# Design review: a nanobody against a DUF3572 domain protein

The binder covers a mostly helical face of the target, where a nonpolar patch is bordered by polar and charged residues. The target is a DUF3572 domain-containing protein from unclassified Rhodospirillaceae, and the binder is a nanobody, a single antibody domain that makes contact mainly through three loops, CDR1, CDR2 and CDR3. Every structure here is a model, and every statement about better or worse binding is a prediction drawn from such models, not a measurement.

Target sequence: MPFLHLPTKTQRDEAETLALNIASFLFSEDERLATFLGTTGIDGSDLKRTLATTDVQIGILEYLLSREDFLLEFCELNNIDPEYPKTAATILSGERPNW

Starting binder sequence: QVQLQESGGGLVQAGGSLRLSCAASGSDISDDIAGWYRQAPGKQREFVAISNSDYGHEAGSVKGRFTISRDNAKNTVYLQMNSLEPEDTAVYYCNVLEDDSIYWGQGTQVTVSA

Computed backbone of the complex, before any changes:
């Protein structure tokens, strides 16, 4: 019996919402934005076209997970379980059936 | 360099509506990421909504009540606020991300009375 757990539409919508909330947190302060862009190598001009894409949203979640200081601050501000951003990244990455 | 001016705030009773405007000058913001944030006294600034030319997203706490939108011909970003609650009382700020820089407006006060 496969263990595949495909995310529901609601789970994906909630994970996308979290990724965009994290983006908003990063864009609310110059130092956070600068560190994000410098660490990820993303050009700020690309974000205006790509923010809604799954790949960028996964990158945002993974960036926050790599920055424990921002992770804890974001989760405290938004009253979010610090384990949930990892779950959200997994949801957006999806598990594809092996072809 | 873009300059942002918020307007449309004020005093409103719970259940009421307001529409905030964020008018940009000095640069065309049609392709910029823009956002709305709010700060209540003694609290940190909180995300409300974010948008680019093709996409709008509102925070979970205001989803279904608030809607971000744009009028690119007027170089303006809006926040429609419906079903307002006293907990929505705050100074509301807009920002834009232009290239690698964040530009902020001065804020507009929204006060929701019980």
């Amino acid at each position: 019996m496969p263990f595949l757990h495909l995310p529901t539409k609601t789970q994906r919508d909630e994970a996308e919402t979290l990724a965009l909330n994290i983006a908003s947190f990063l864009f609310s302060e110059d130092e956070r934005l600068a560190t994000f862009l410098g660490t990820t190598g993303i050009d700020g001009s690309d974000l205006k076209r790509t923010l809604a894409t799954t790949d960028v949203q996964i990158g945002i979640l993974e960036y926050l997970l790599s920055r424990e200081d921002f992770l804890l601050e974001f989760c405290e501000l938004n009253n979010i379980d610090p384990e949930y951003p990892k779950t959200a990244a997994t949801i957006l990455s999806g598990e594809r059936p092996n072809w | 360099q873009v300059q942002l001016q918020e307007s449309g705030g004020g005093l409103v009773q719970a259940g009421g509506s307001l529409r905030l405007s964020c008018a940009a000058s000095g640069s065309d913001i049609s392709d910029d990421i823009a956002g709305w944030y709010r700060q209540a006294p003694g609290k940190q600034r909180e995300f409300v909504a974010i948008s680019n030319s093709d996409y709008g997203h509102e925070a979970g706490s205001v989803k279904g009540r608030f809607t971000i939108s744009r009028d690119n011909a007027k170089n303006t970003v809006y926040l429609q606020m419906n079903s307002l609650e006293p907990e929505d009382t705050a100074v509301y700020y807009c920002n834009v991300l232009e290239d690698d820089s964040i530009y902020w407006g001065q804020g507009t006060q929204v006060t929701v009375s019980a």

Residues are numbered sequentially along each chain as shown, not by an antibody scheme. At the centre of the target's surface sits Phe27, with Leu33, Leu47 and Leu51 around it. In the starting model, the binder's Ile33 (CDR1), Ile50 (CDR2), Leu97 and Ile102 (both CDR3) pack there, and binder Asn95 hydrogen-bonds to the backbone of target Phe27. To one side, binder Tyr55 and His57 (CDR2) cover target Thr17, Leu20 and Ala52. To the other, binder Asp100 (CDR3) lies by target Leu37, Asp43 and Gly44. Target Lys48 faces CDR1, and the binder's framework residues Tyr37, Phe47 and Trp104 rest near target Asn21, Ser24 and Ser28. The starting design was the first running best.

1. Step 1 made two CDR3 replacements, Asn95Met and Ile102Tyr. Asn95 held a hydrogen bond to the backbone of target Phe27, while Ile102 packed against target Phe27, Glu29 and Leu33. The double variant was predicted to lose affinity for the target, so the running best stayed as it was. The model gave no trustworthy placement for the new side chains. One likely factor is that methionine's side chain cannot replace asparagine's hydrogen bond, though the pair was never separated.

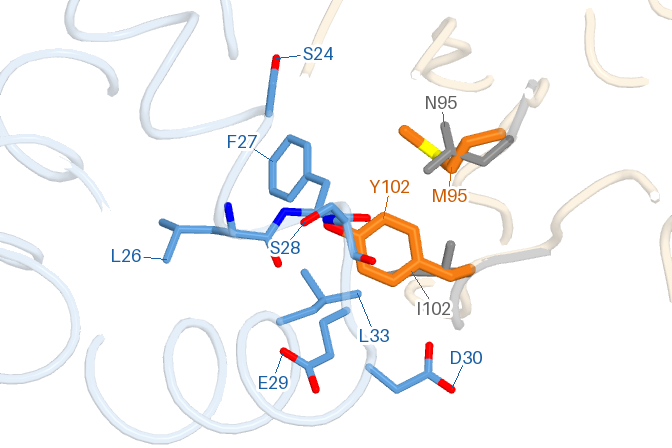
Asn95Met and Ile102Tyr laid onto the earlier design's pose, near target Phe27, Glu29 and Leu33, with the old side chains gray, the new ones orange and the target's residues blue. Throughout, dashed lines are the polar contacts of just the one model drawn; a bond that most other predictions lack is treated as absent in the text.

2. Step 2 combined Ala59Gly in CDR2 with Leu97Phe and Ser101Asp in CDR3. Ala59 only grazed target Asn21, Leu97 packed on target Phe27 and Leu33, and Ser101 lightly met target Leu33. Of the two, the running best was the predicted better binder, and none of the three replacements was kept. The variant's contacts could not be read with confidence. Aspartate would bring a charge close to nonpolar Leu33, which may have counted against it, but the blame cannot be divided among the three.

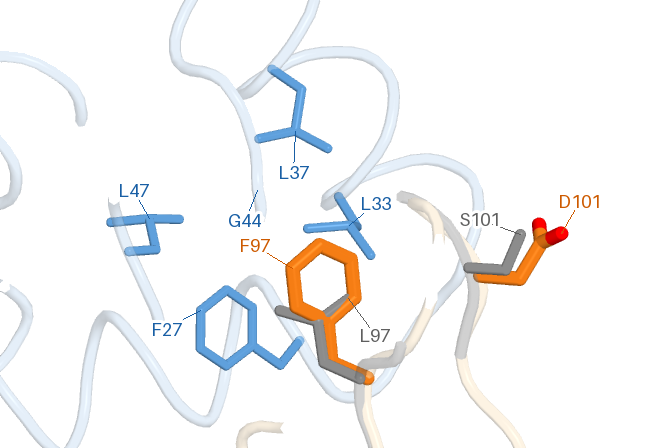
Leu97Phe and Ser101Asp in CDR3, with target Phe27, Leu33, Leu37, Gly44 and Leu47.

3. Step 3 was a single replacement in CDR2, Tyr55Gln. The tyrosine packed on target Leu20 and Ala52. Swapped into the running best, the change was predicted to impair binding, and Tyr55 stayed. No reliable contacts could be assigned to the glutamine. Its polar amide probably suits these two nonpolar neighbours less well than an aromatic ring does.

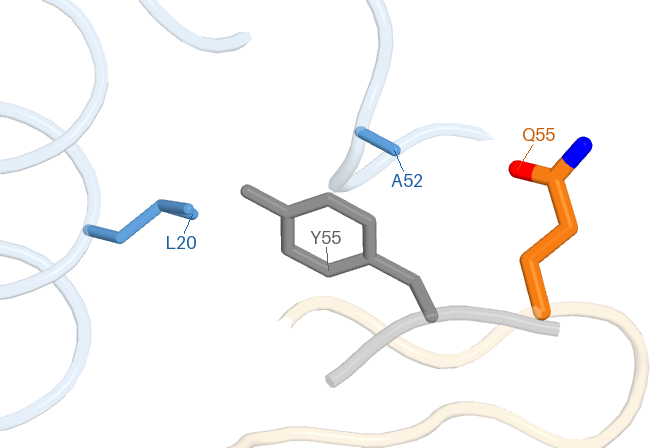
Tyr55Gln in CDR2, beside target Leu20 and Ala52.

4. Step 4 replaced a charged residue in CDR2, Glu58Tyr. Glu58 had no steady contact with the target. Against the running best, the variant won on predicted affinity and became the new running best. Yet Tyr58 merely brushed target Asn21, and two framework contacts dropped out of the model: binder Tyr37 with target Ser24, and binder Phe47 with target Asn21. The contacts therefore do not explain the gain.

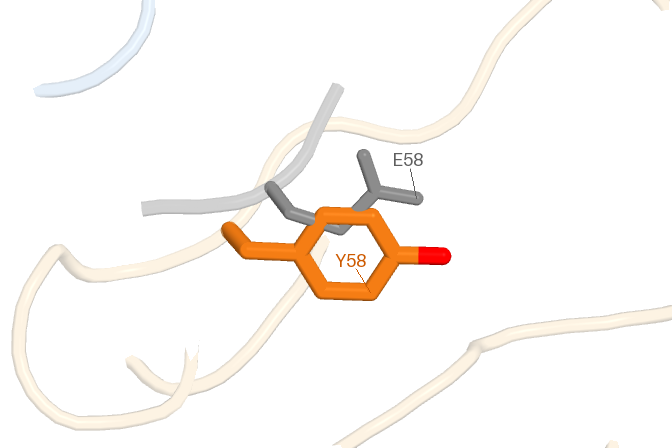
Glu58Tyr in CDR2, where no target residue lies close enough to be drawn.

5. Step 5 joined Asp32Asn in CDR1 to Ser101His and Ile102Val in CDR3. Asp32 touched target Lys48 lightly, Ser101 did the same with target Leu33, and Ile102 packed on target Phe27, Glu29 and Leu33. The triple variant was expected to lose affinity for the target and was set aside. Asn32 still met Lys48 only lightly, and His101 reached target Asp30 and Leu33 without settling on either. Val102 kept just loose contacts around Phe27 and Leu33. Binder Asn95 and Asp100 also lost their hydrogen bonds to the backbones of target Phe27 and Gly44. Valine's smaller side chain may have filled the patch less well, though the three changes were not tested apart.

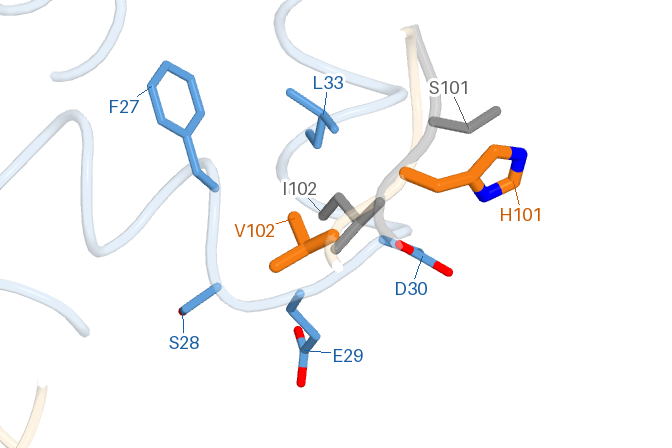
Ser101His and Ile102Val in CDR3, with target Phe27, Ser28, Glu29, Asp30 and Leu33.

6. Step 6 tested His57Glu in CDR2. In the running best, His57 packed on target Thr17 and Leu20 and hydrogen-bonded to target Asn21. Of the two designs, the running best was again the predicted better binder, so the histidine remained. Glu57 still packed on Thr17 and Leu20, but the hydrogen bond to Asn21 was gone. Losing that polar partner is the likeliest reason.

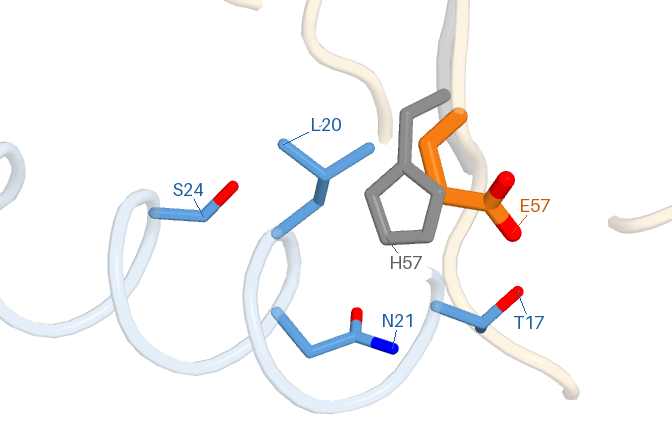
His57Glu in CDR2, near target Thr17, Leu20, Asn21 and Ser24.

7. Step 7 paired Ile33Lys in CDR1 with Ile50Val in CDR2. Ile33 packed on target Phe27, Leu47, Lys48 and Leu51, while Ile50, in this model, made only light contact with target Leu20, Ser24 and Leu51. Swapped into the running best, the pair was predicted to impair binding severely, and both isoleucines were retained. The variant had no dependable pose. Lysine would put a positive charge among nonpolar residues and near the target's own Lys48, a plausible cause, although Ile50Val may have contributed.

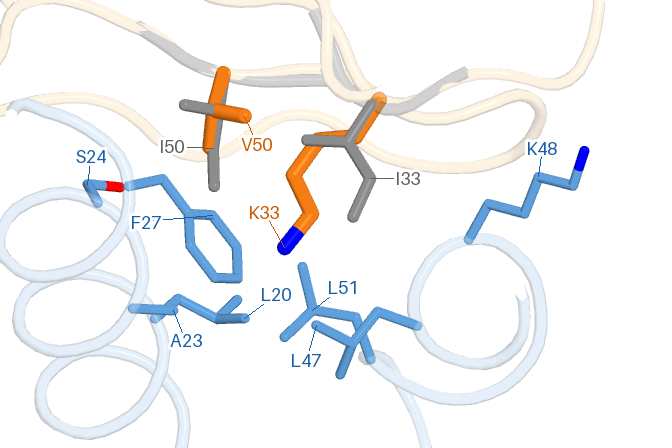
Ile33Lys and Ile50Val laid onto the earlier design's pose, with target Phe27, Leu47, Lys48 and Leu51 among the residues drawn.

8. Step 8 combined His57Thr in CDR2 with Asp100Glu in CDR3. His57 had the contacts described in step 6. Asp100 packed on target Leu37 and hydrogen-bonded to the backbone of target Gly44, but sat close to target Asp43, which carries the same charge. Against the running best, the variant lost on predicted affinity and was not carried forward. Thr57 kept only Leu20, giving up Thr17 and the hydrogen bond to Asn21. Glu100 held the Gly44 bond and packed on both Leu37 and Gly44, still beside Asp43. The weaker contacts at position 57 may account for the loss, but the two changes came together.

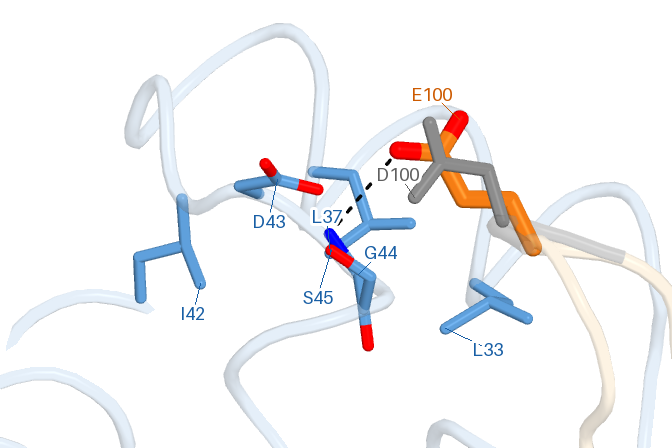
Asp100Glu in CDR3, near target Leu37, Asp43 and Gly44.

9. Step 9 returned to position 55 with Tyr55Met. The tyrosine still packed on target Leu20 and Ala52. The methionine variant was predicted to gain affinity for the target, and it became the running best. Met55 packed on the same two residues. A flexible, wholly nonpolar side chain may suit them better than tyrosine with its hydroxyl, although the contacts themselves show no difference.

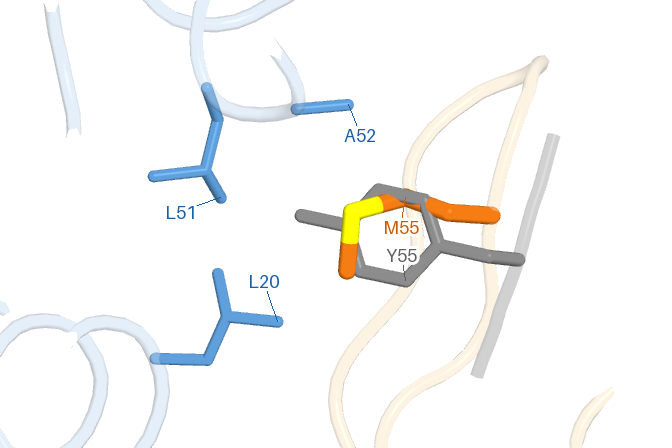
Tyr55Met in CDR2, with target Leu20, Leu51 and Ala52.

10. Step 10 changed two CDR3 residues, Asp99Thr and Ile102Phe. Asp99 lightly touched target Gly44 and Ser45, while Ile102 packed on target Phe27, Glu29 and Leu33. Of the two, the running best was the predicted better binder by a wide margin, and both original residues stayed. No new contacts could be read reliably. Phenylalanine's larger ring may not fit where isoleucine sat, but the effect of Asp99Thr cannot be separated.

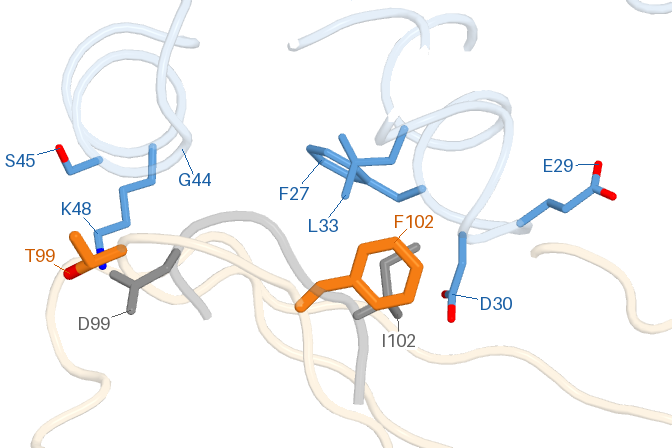
Asp99Thr and Ile102Phe in CDR3, with target Phe27, Glu29, Leu33, Gly44 and Ser45 among the residues drawn.

11. Step 11 brought together His57Asp in CDR2 with Asn95Arg and Asp99Gly in CDR3. His57 packed on target Thr17 and Leu20 and hydrogen-bonded to Asn21, Asn95 hydrogen-bonded to the backbone of Phe27, and Asp99 grazed Gly44 and Ser45. Swapped into the running best, the trio was predicted to impair binding severely, and it was dropped. The whole binder shifted in the model. Asp57 now packed on and hydrogen-bonded to target Ser24, losing its former partners. Arg95 kept the Phe27 backbone bond and added a salt bridge to target Asp30, while Gly99 made only light contacts. The new salt bridge evidently did not make up for the disturbed fit, and no single replacement can be blamed.

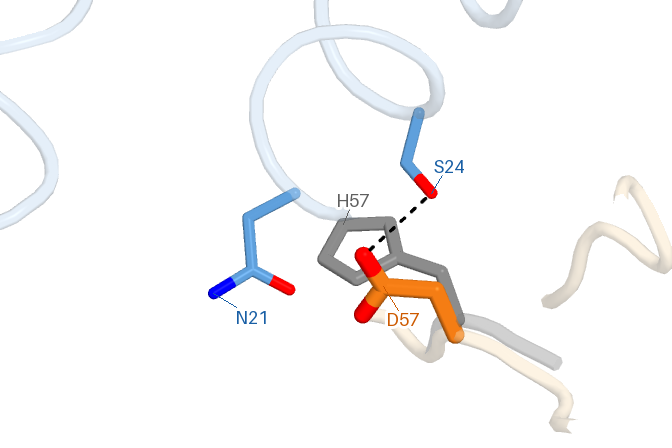
His57Asp in CDR2, with the old binder laid onto the new pose, near target Asn21 and Ser24.

12. Step 12 combined Asp32Glu in CDR1, His57Asn in CDR2 and Asp100Ser in CDR3. Asp32 barely reached target Lys48, His57 had its usual contacts with Thr17, Leu20 and Asn21, and Asp100 packed on Leu37 and bonded to the Gly44 backbone beside like-charged Asp43. Against the running best, this variant won on predicted affinity, and all three replacements were carried forward. Glu32 formed a salt bridge with Lys48, while binder Asp31 lost its packing there. Asn57 kept Leu20 and the Asn21 hydrogen bond but not Thr17. Ser100 kept the Gly44 bond without a charge facing Asp43. Better-matched charges are a reasonable explanation, though the shares of the three are unknown.

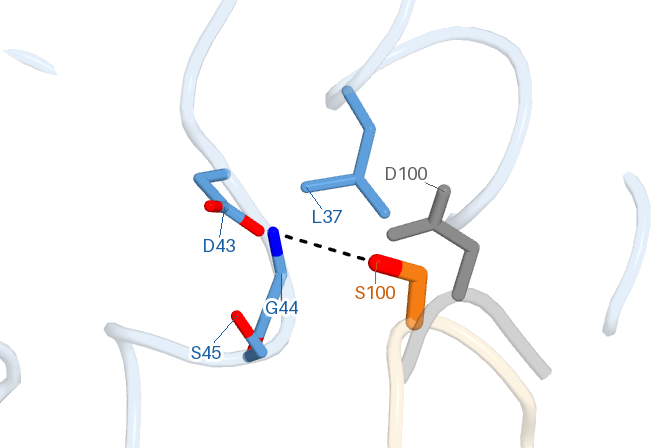
Asp100Ser in CDR3, with target Leu37, Asp43, Gly44 and Ser45.

13. Step 13 changed two neighbours in CDR2, Met55Ile and Gly56Thr. Met55 now packed on target Leu20, Leu51 and Ala52, and Gly56 had no steady contact. The double variant was predicted to gain affinity for the target and became the running best. Ile55 packed on the same three residues, and Thr56 still touched nothing steadily. The listed contacts do not explain the improvement, nor do they show which replacement mattered.

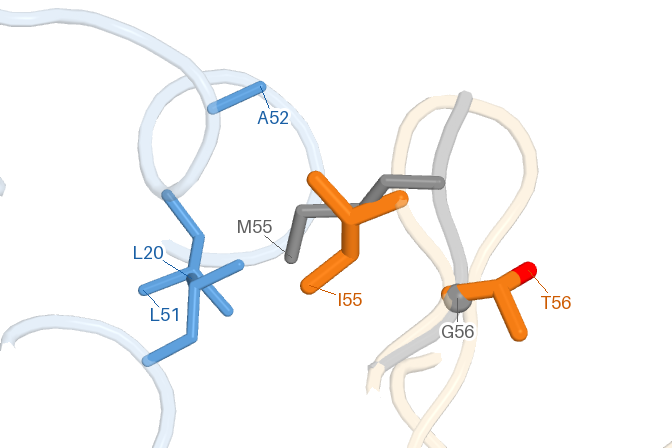
Met55Ile and Gly56Thr in CDR2, near target Leu20, Leu51 and Ala52.

14. Step 14 was a subtle swap in CDR3, Leu97Ile. The leucine packed on target Phe27, Leu33 and Leu47. Of the two, neither was the predicted better binder, and the running best kept its leucine. Ile97 held Phe27 and Leu33 but let go of Leu47. The two side chains are equally nonpolar and similar in size, which probably explains the tie.

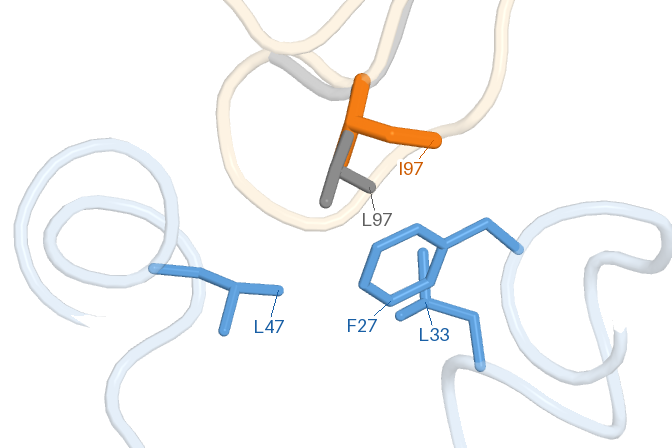
Leu97Ile in CDR3, with target Phe27, Leu33 and Leu47.

15. Step 15 made one replacement in each loop: Asp31Tyr, Ile50Ser and Ile102Val. Asp31 lightly touched target Lys48, Ile50 packed on target Phe27, and Ile102 packed on Phe27, Glu29 and Leu33. Swapped into the running best, the set was predicted to impair binding severely, and none was adopted. Tyr31 touched Lys48 no more firmly than before, although binder Glu32 now packed on that lysine. Ser50 slipped to a faint contact with target Ser24, Val102 kept only Leu33, and binder Leu97 lost Leu33. Reduced nonpolar cover over Phe27 is the likely reason for the combined result.

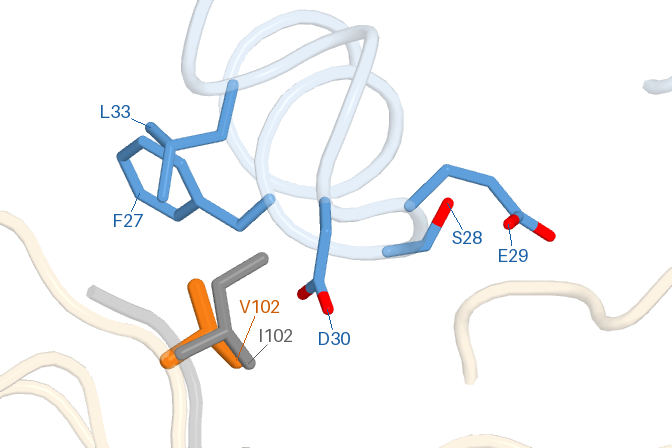
Ile102Val in CDR3, with target Phe27, Ser28, Glu29, Asp30 and Leu33.

16. Step 16 took position 31 alone, with Asp31Asn. The aspartate only skimmed target Lys48. Against the running best, the variant tied on predicted affinity, and Asp31 was kept. Asn31 skimmed the same lysine. With so slight a contact, removing the charge probably had little to act on.

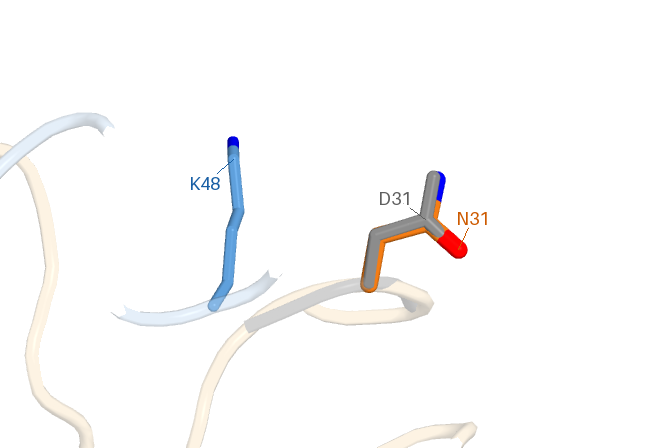
Asp31Asn in CDR1, beside target Lys48.

17. Step 17 replaced two polar CDR2 residues, Asn52Ala and Ser53Ile. Asn52 hydrogen-bonded to the backbone of target Lys48, and Ser53 had no steady contact. The variant was predicted to gain affinity for the target, and both replacements entered the running best. Ala52 touched target Leu51 lightly, and Ile53 did the same with target Lys48 and Ala52. The added nonpolar surface may have outweighed the lost hydrogen bond, but the two were not tested apart.

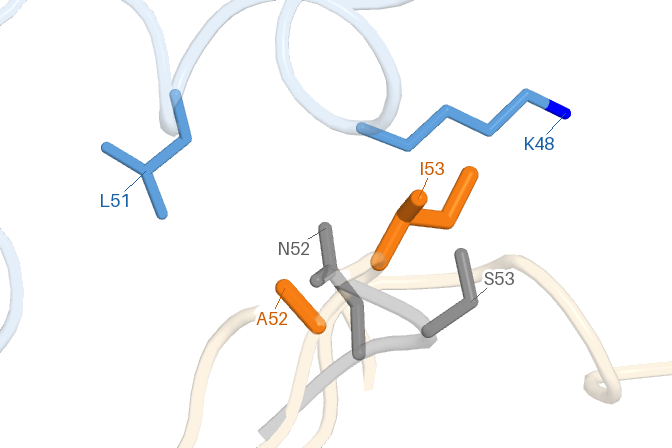
Asn52Ala and Ser53Ile in CDR2, near target Lys48 and Leu51.

The overall best design was the one from step 17. It carries Asp32Glu, Asn52Ala, Ser53Ile, Tyr55Ile, Gly56Thr, His57Asn, Glu58Tyr and Asp100Ser, and it was predicted to bind far better than the starting design, with a confidently modelled interface.

Overall best binder sequence: QVQLQESGGGLVQAGGSLRLSCAASGSDISDEIAGWYRQAPGKQREFVAISAIDITNYAGSVKGRFTISRDNAKNTVYLQMNSLEPEDTAVYYCNVLEDSSIYWGQGTQVTVSA

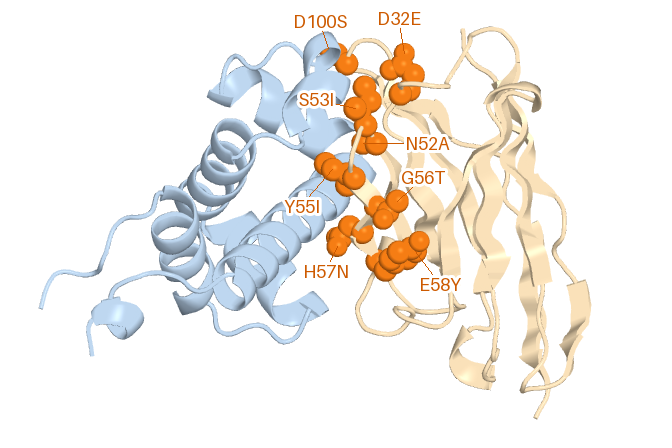
The whole complex, with the target pale blue, the binder pale orange and the side chains that differ from the start shown as orange spheres.

What this target wants, as far as the predictions show, is a nonpolar centre with well-chosen polar contacts around it. Around target Phe27, the predictions favor keeping binder Ile33, Ile50 and Ile102. Every variant that altered them fell, including those with tyrosine, phenylalanine or valine at 102, though always alongside other changes. Position 97 accepts leucine or isoleucine equally; phenylalanine appeared only in a losing group. Binder Asn95 is best left to hold the Phe27 backbone, since both groups that changed it lost.

Over target Leu20, Leu51 and Ala52, position 55 favors a nonpolar side chain: glutamine lost to tyrosine, methionine beat it, and isoleucine then did well together with Thr56. Nearby, Ala52 and Ile53 of the binder were favored as a pair. Position 57 should keep a hydrogen bond to target Asn21. Asparagine did so within a winning group, whereas glutamate alone, and threonine and aspartate in groups, lost both the bond and the comparison.

Toward target Lys48, glutamate at position 32 is favored for its salt bridge, while position 31 tolerates aspartate or asparagine. Beside target Asp43, an uncharged serine at position 100 looks preferable to an acid, as it keeps the bond to the Gly44 backbone, though this too was seen only in combination. Tyrosine at 58 is favored for reasons the contacts do not reveal. The main things to avoid are charged or polar side chains against the Phe27 patch, negative charge facing Asp43, and a new salt bridge bought at the cost of the binder's overall placement.